Student: What is the target, and where does the binder sit?

Tutor: It is the toxin CcdB from Myxococcota, and the binder is a nanobody. The site combines a largely hydrophobic helix face, which also carries an aspartate, with nearby loops and strands. All structures and binding outcomes here are computed, not measured.

Student: The target sequence is: MAQFDVYKNVRGGKFSLLLDVQTDLLARLATRVVVPMATVKQYGATPISRLNPIFKIQGARYVLVFQELAAIEANGLGEQVGTLAAHRAELVAALDLLLTGI

The starting nanobody is: QVQLVESGGGSVQAGGSLRLSCAASGTSGIPLLYGWFRQAPGKEREGVAALNILTGRTYYADSVKGRFTVSLDNAKNTVYLQMNSLKPEDTALYYCAALYLVLDSGGYSGLRLYWGQGTQVTVSA

Numbering runs sequentially along each chain, with no antibody scheme. In the binder's CDR2, L54 touches target L95 and forms a backbone hydrogen bond to Q3. In CDR3, S109 touches target A70 and bonds to the A71 backbone. Would binding be better or worse after L54→E + S109→G?

Tutor: Worse, the prediction says, so the start remains the incumbent, our best design so far. No reliable pose emerges. Burying a charge near target L95 could be costly, but glycine's flexibility might also contribute.

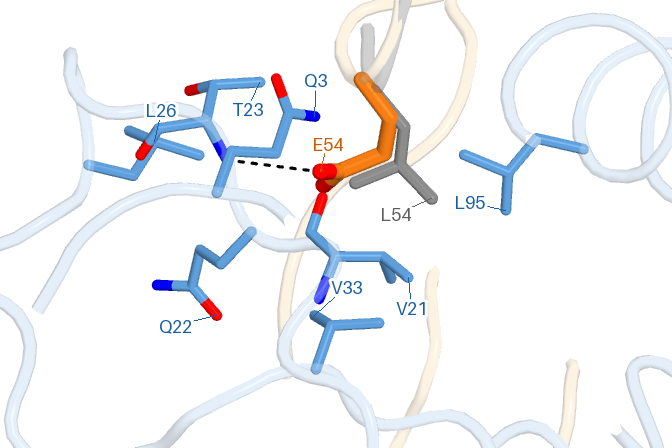
L54→E near target Q3, L26 and L95, with the old side chain gray, the new one orange and target residues blue. Here and below, any dashes link polar atoms that lie close in one sampled model; the text counts only contacts that most of the models share.

Student: Binder I53, in CDR2, lies against target L25 and L26, while L103, in CDR3, has no stable contact. How does I53→L + L103→F rate?

Tutor: Beneficial, most likely, and both carry forward. L53 keeps target L25, and F103 reaches A71, though binder Y59 loses a hydrogen bond to target D96. Extra hydrophobic contact may help, but neither substitution can take sole credit.

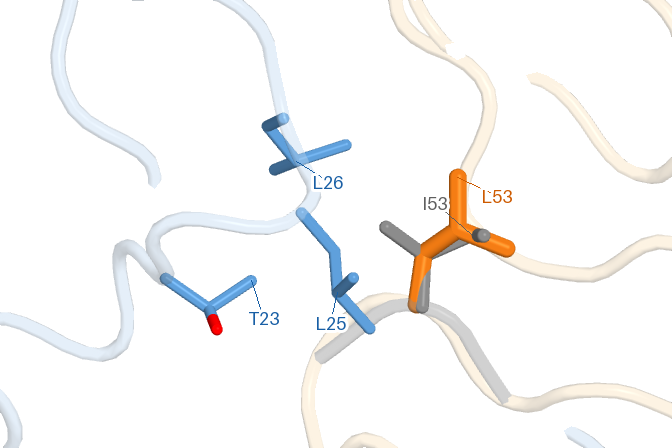
I53→L beside target T23, L25 and L26.

Student: Binder Y59, in CDR2, now touches target I102, and G110, in CDR3, has no lasting contact. Should I prioritize Y59→F + G110→S?

Tutor: Yes, predicted binding rises sharply, and this becomes the incumbent. F59 rests on target D96 and T100, and binder L101 gains target L69. Dropping the hydroxyl may let the ring settle against the helix, though S110, still making no contact, could be steadying its loop.

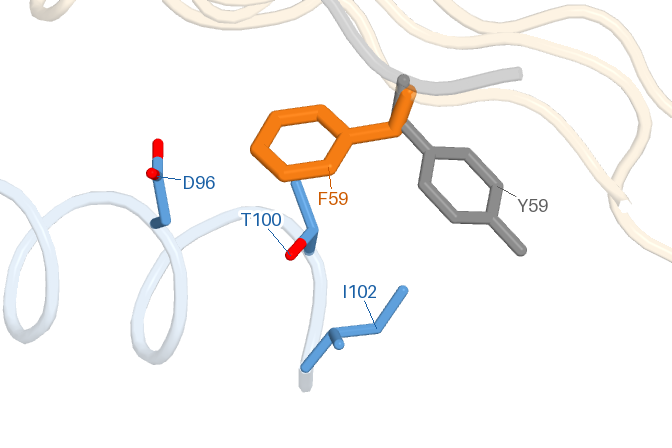
Y59→F with target D96, T100 and I102.

Student: Binder R57, in CDR2, touches target V92 and forms a salt bridge with D96. Is R57→L better or worse?

Tutor: Much worse, by prediction. Leucine keeps V92 but loses the bridge, and binder F59 loses target D96 and T100. The charge pair probably anchors this loop to the helix.

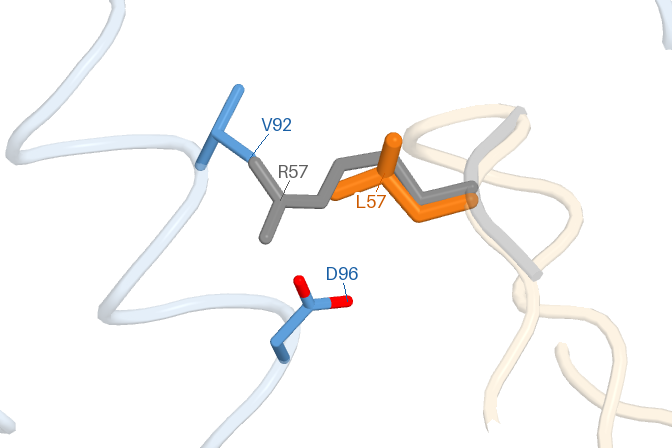
R57→L beside target V92 and D96.

Student: Binder S28, in CDR1, makes no persistent contact. How would you rate S28→G?

Tutor: Beneficial in the model, so it joins the incumbent. Glycine makes no contact either. Elsewhere, binder Y108 gains packing and a backbone-to-backbone hydrogen bond with target A71, while a few contacts fade, including binder F103's with A71. Glycine may permit a more favorable loop shape.

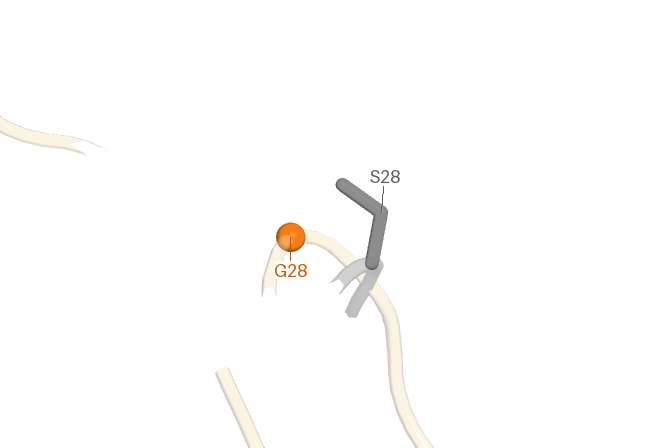
S28→G, with no target residue near enough to draw.

Student: Binder L113, in CDR3, also lacks a stable contact. Does L113→Y deserve priority?

Tutor: Not particularly; predicted binding is about unchanged, and the incumbent stays. Tyrosine only grazes target L99. Binder Y108 releases target A71 while binder F103 regains it, so the shifts may cancel.

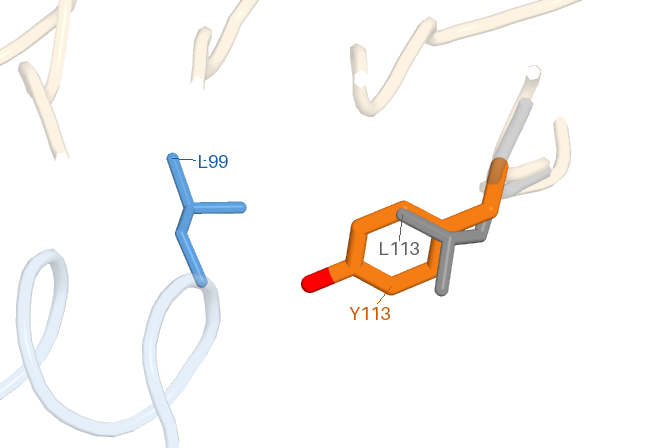
L113→Y near target L99.

Student: Binder Y108 holds target A71, and S109 now just brushes L69 and A70. Better or worse after Y108→E + S109→R?

Tutor: Far worse, as modelled. R109 gains a salt bridge with target E68 and hydrogen bonds to the Q67 and L69 backbones, but E108 has no lasting contact. The new polar bonds may not repay the lost packing and backbone pairing.

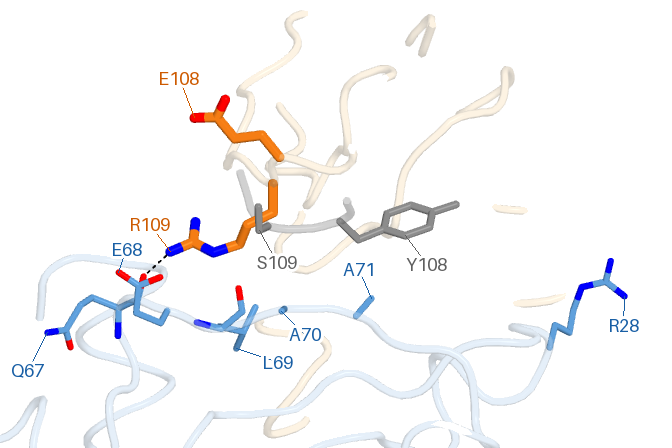
Y108→E + S109→R near target Q67, E68, L69, A70 and A71.

Student: Binder G28 has no contact of its own. What is the rating for G28→T?

Tutor: Harmful, most likely. Threonine adds no contact, while binder Y108 loses target A71 and binder L33 loses target T100. Glycine beats both serine and threonine, which suggests backbone freedom matters here.

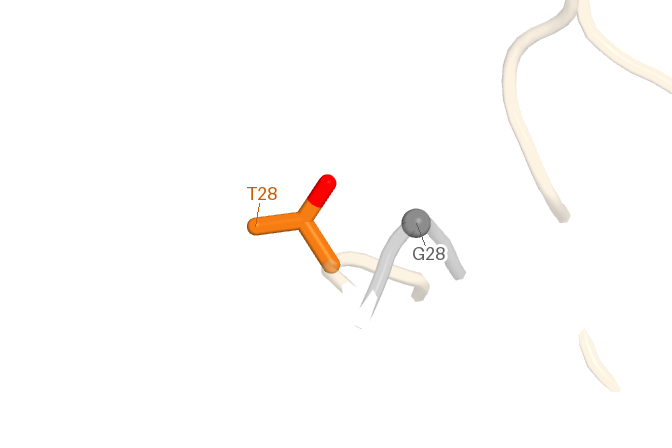
G28→T, with no target residue within drawing range.

Student: Binder L33, in CDR1, sits on target L99 and T100, and N52, in CDR2, hydrogen-bonds to D96. Should I prioritize L33→I + N52→F?

Tutor: No, expected binding falls steeply, and the pose is too uncertain to read. Phenylalanine cannot replace asparagine's hydrogen bond, but the damage could come from either substitution.

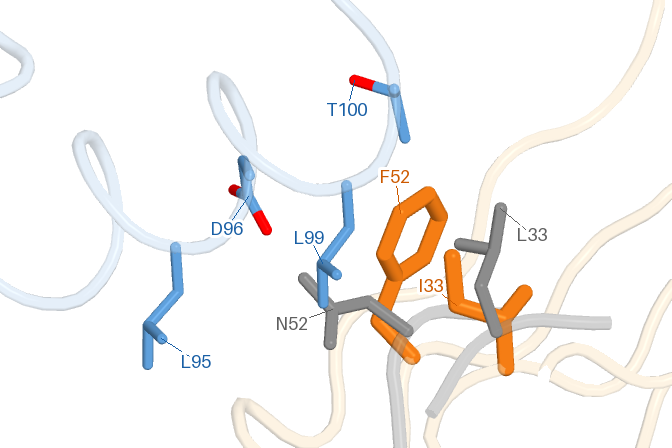
L33→I + N52→F near target L95, D96, L99 and T100.

Student: Then is L33→I alone, at that spot on target L99 and T100, better or worse?

Tutor: Far worse in the prediction. Isoleucine keeps target L99 but loses T100, and the binder's own L99 slips off target L99. Branching nearer the backbone probably fits this helix poorly. So the previous result need not be blamed on N52→F.

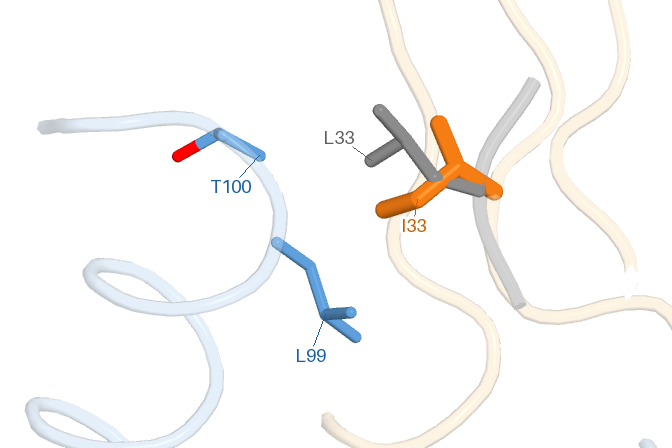
L33→I beside target L99 and T100.

Student: Binder I30, in CDR1, touches target L26. Binder L54 now nestles among target V21, L26, V33, L69, L95 and L99. How do you rate I30→Q + L54→Y?

Tutor: Very harmful, most likely. Q30 hydrogen-bonds to target Q22 and T31. Y54 keeps the Q3 bond and reaches Q22 and T23, but loses L69, L95 and L99. The ring may be too large for the pocket, though a polar residue at 30 could also cost.

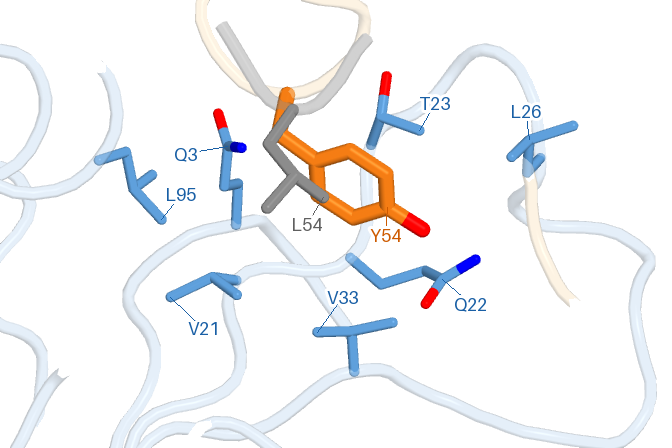
L54→Y among target Q3, V21, Q22, T23, L26, V33 and L95.

Student: In that same hydrophobic pocket, should I prioritize L54→V?

Tutor: No, computed binding drops heavily. Valine retains target Q3, V21, L95 and L99 but loses L26, V33 and L69. It seems too short to fill the space.

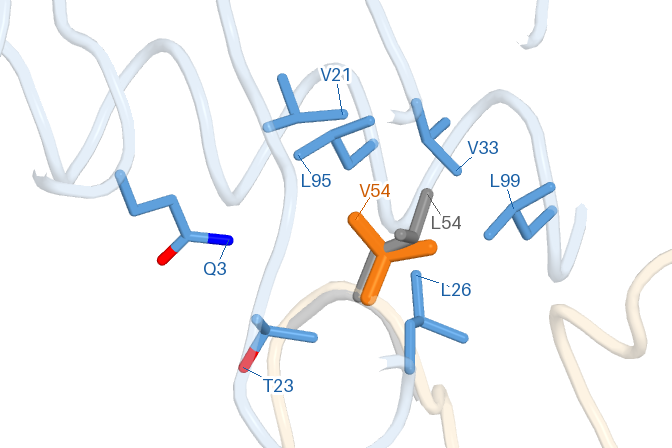
L54→V with target V21, L26, V33, L95 and L99.

Student: Binder L32, in CDR1, touches target L99, and L101, in CDR3, covers A70 and A71. Better or worse with L32→I + L101→N?

Tutor: Much worse, apparently, with no dependable pose predicted. Asparagine may suit those nonpolar alanines badly, and isoleucine may distort CDR1; the effects cannot be separated.

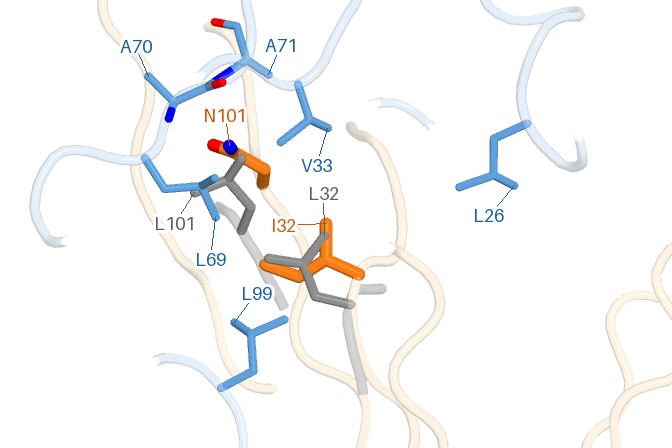
L32→I + L101→N near target L26, A70, A71 and L99.

Student: Back to binder L33, on target L99 and T100, and binder S109, skimming target L69 and A70. How does L33→F + S109→R rate?

Tutor: Strongly harmful, the model suggests. F33 keeps T100 but loses target L99, and R109 forms no salt bridge this time. Neither replacement at 33 holds both of leucine's partners, hinting at a strict shape requirement, though arginine may share the blame.

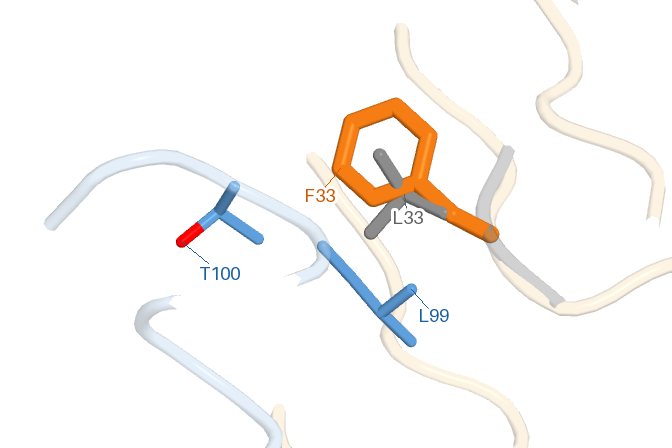
L33→F beside target L99 and T100.

Student: Binder P31, in CDR1, only grazes target L26, and L113 has no stable contact. Is P31→I + L113→Y a priority?

Tutor: Yes, predicted binding rises, and both enter the incumbent. I31 and Y113 merely brush target L26 and L99, respectively. However, binder framework residue N74 gains packing against target L25, and binder L101 gains target V33. Since L113→Y alone was neutral, replacing the rigid proline probably helps, alone or in combination, by letting the loops resettle.

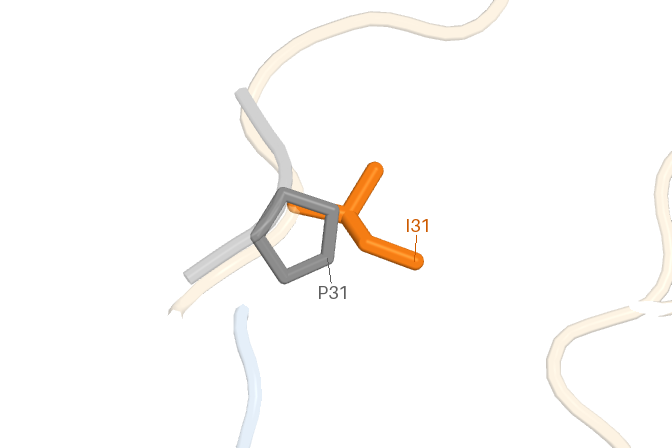
P31→I, with no target residue close enough to show.

Student: Here binder L54 contacts target L26, L95 and L99 and bonds to Q3, while binder Y113 skims target L99. Better or worse after L54→I + Y113→K?

Tutor: Worse, according to the prediction. I54 keeps those contacts and adds target V21, while K113 has no lasting partner. Binder L53 loses a backbone bond to target T23, and binder Y108 loses target A71. Isoleucine's branching may nudge CDR2, but the contacts do not settle the cause.

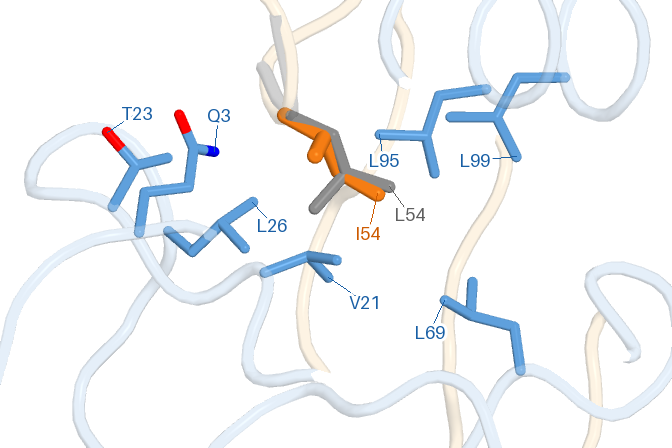
L54→I among target Q3, V21, T23, L26, L95 and L99.

Student: Binder F59 lies on target D96 and T100, and binder S109 still brushes target L69 and A70. How would you rate F59→Y + S109→G?

Tutor: Very harmful, most likely. Y59 keeps both contacts and even hydrogen-bonds to D96, while G109 only grazes L69. Binder L101 loses target V33, and binder Y108 loses target A71. This fits a preference for phenylalanine at 59, but glycine could be loosening CDR3.

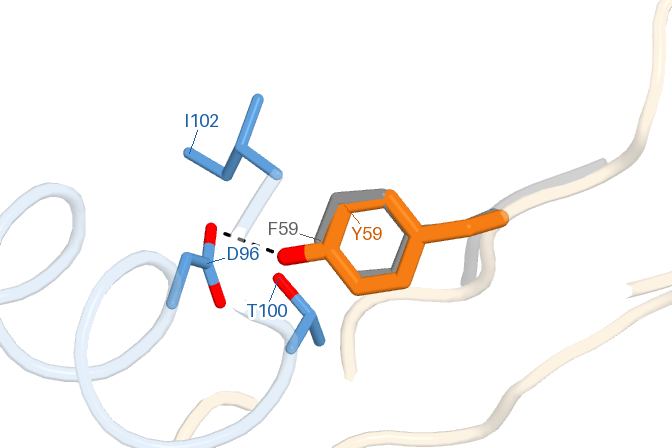
F59→Y with target D96, T100 and I102.

Student: Which design comes out best overall?

Tutor: The one carrying S28→G + P31→I + I53→L + Y59→F + L103→F + G110→S + L113→Y. It is predicted to bind far better than the start, with a confidently modelled interface.

Its sequence is: QVQLVESGGGSVQAGGSLRLSCAASGTGGIILLYGWFRQAPGKEREGVAALNLLTGRTFYADSVKGRFTVSLDNAKNTVYLQMNSLKPEDTALYYCAALYLVFDSGGYSSLRYYWGQGTQVTVSA

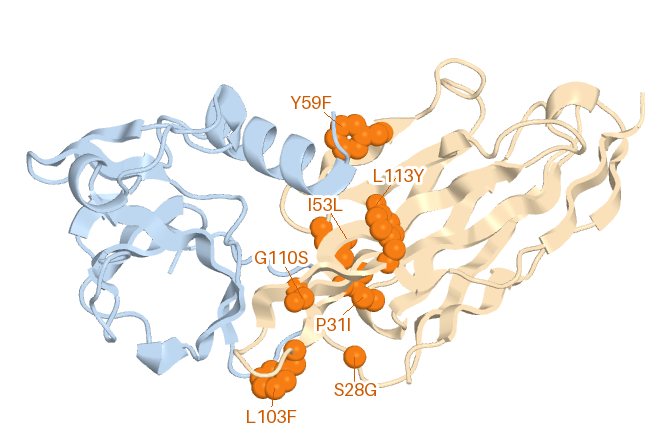
The final complex, with the target pale blue, the binder pale orange and side chains that differ from the start as orange spheres.

Student: So what does this target want from a binder?

Tutor: The predictions favor closely fitted hydrophobic side chains around a polar anchor. They favor leucine at binder 54, among target L26, L95 and L99, and at binder 33, against target L99. Target D96 pairs with binder R57 and takes hydrogen bonds from binder N52 and T55, with binder F59 alongside.

The best design also has nonpolar binder I30, L32 and L53 along target L25, L26 and L29, and binder L101 and Y108 at target A71, though their individual roles are less certain. Away from close contact, the predictions favor glycine at binder 28 and probably isoleucine over proline at 31.

They argue against removing the charge at binder 57, changing the size or branching of the leucines at 33 and 54, and trading hydrophobic packing for extra polar bonds.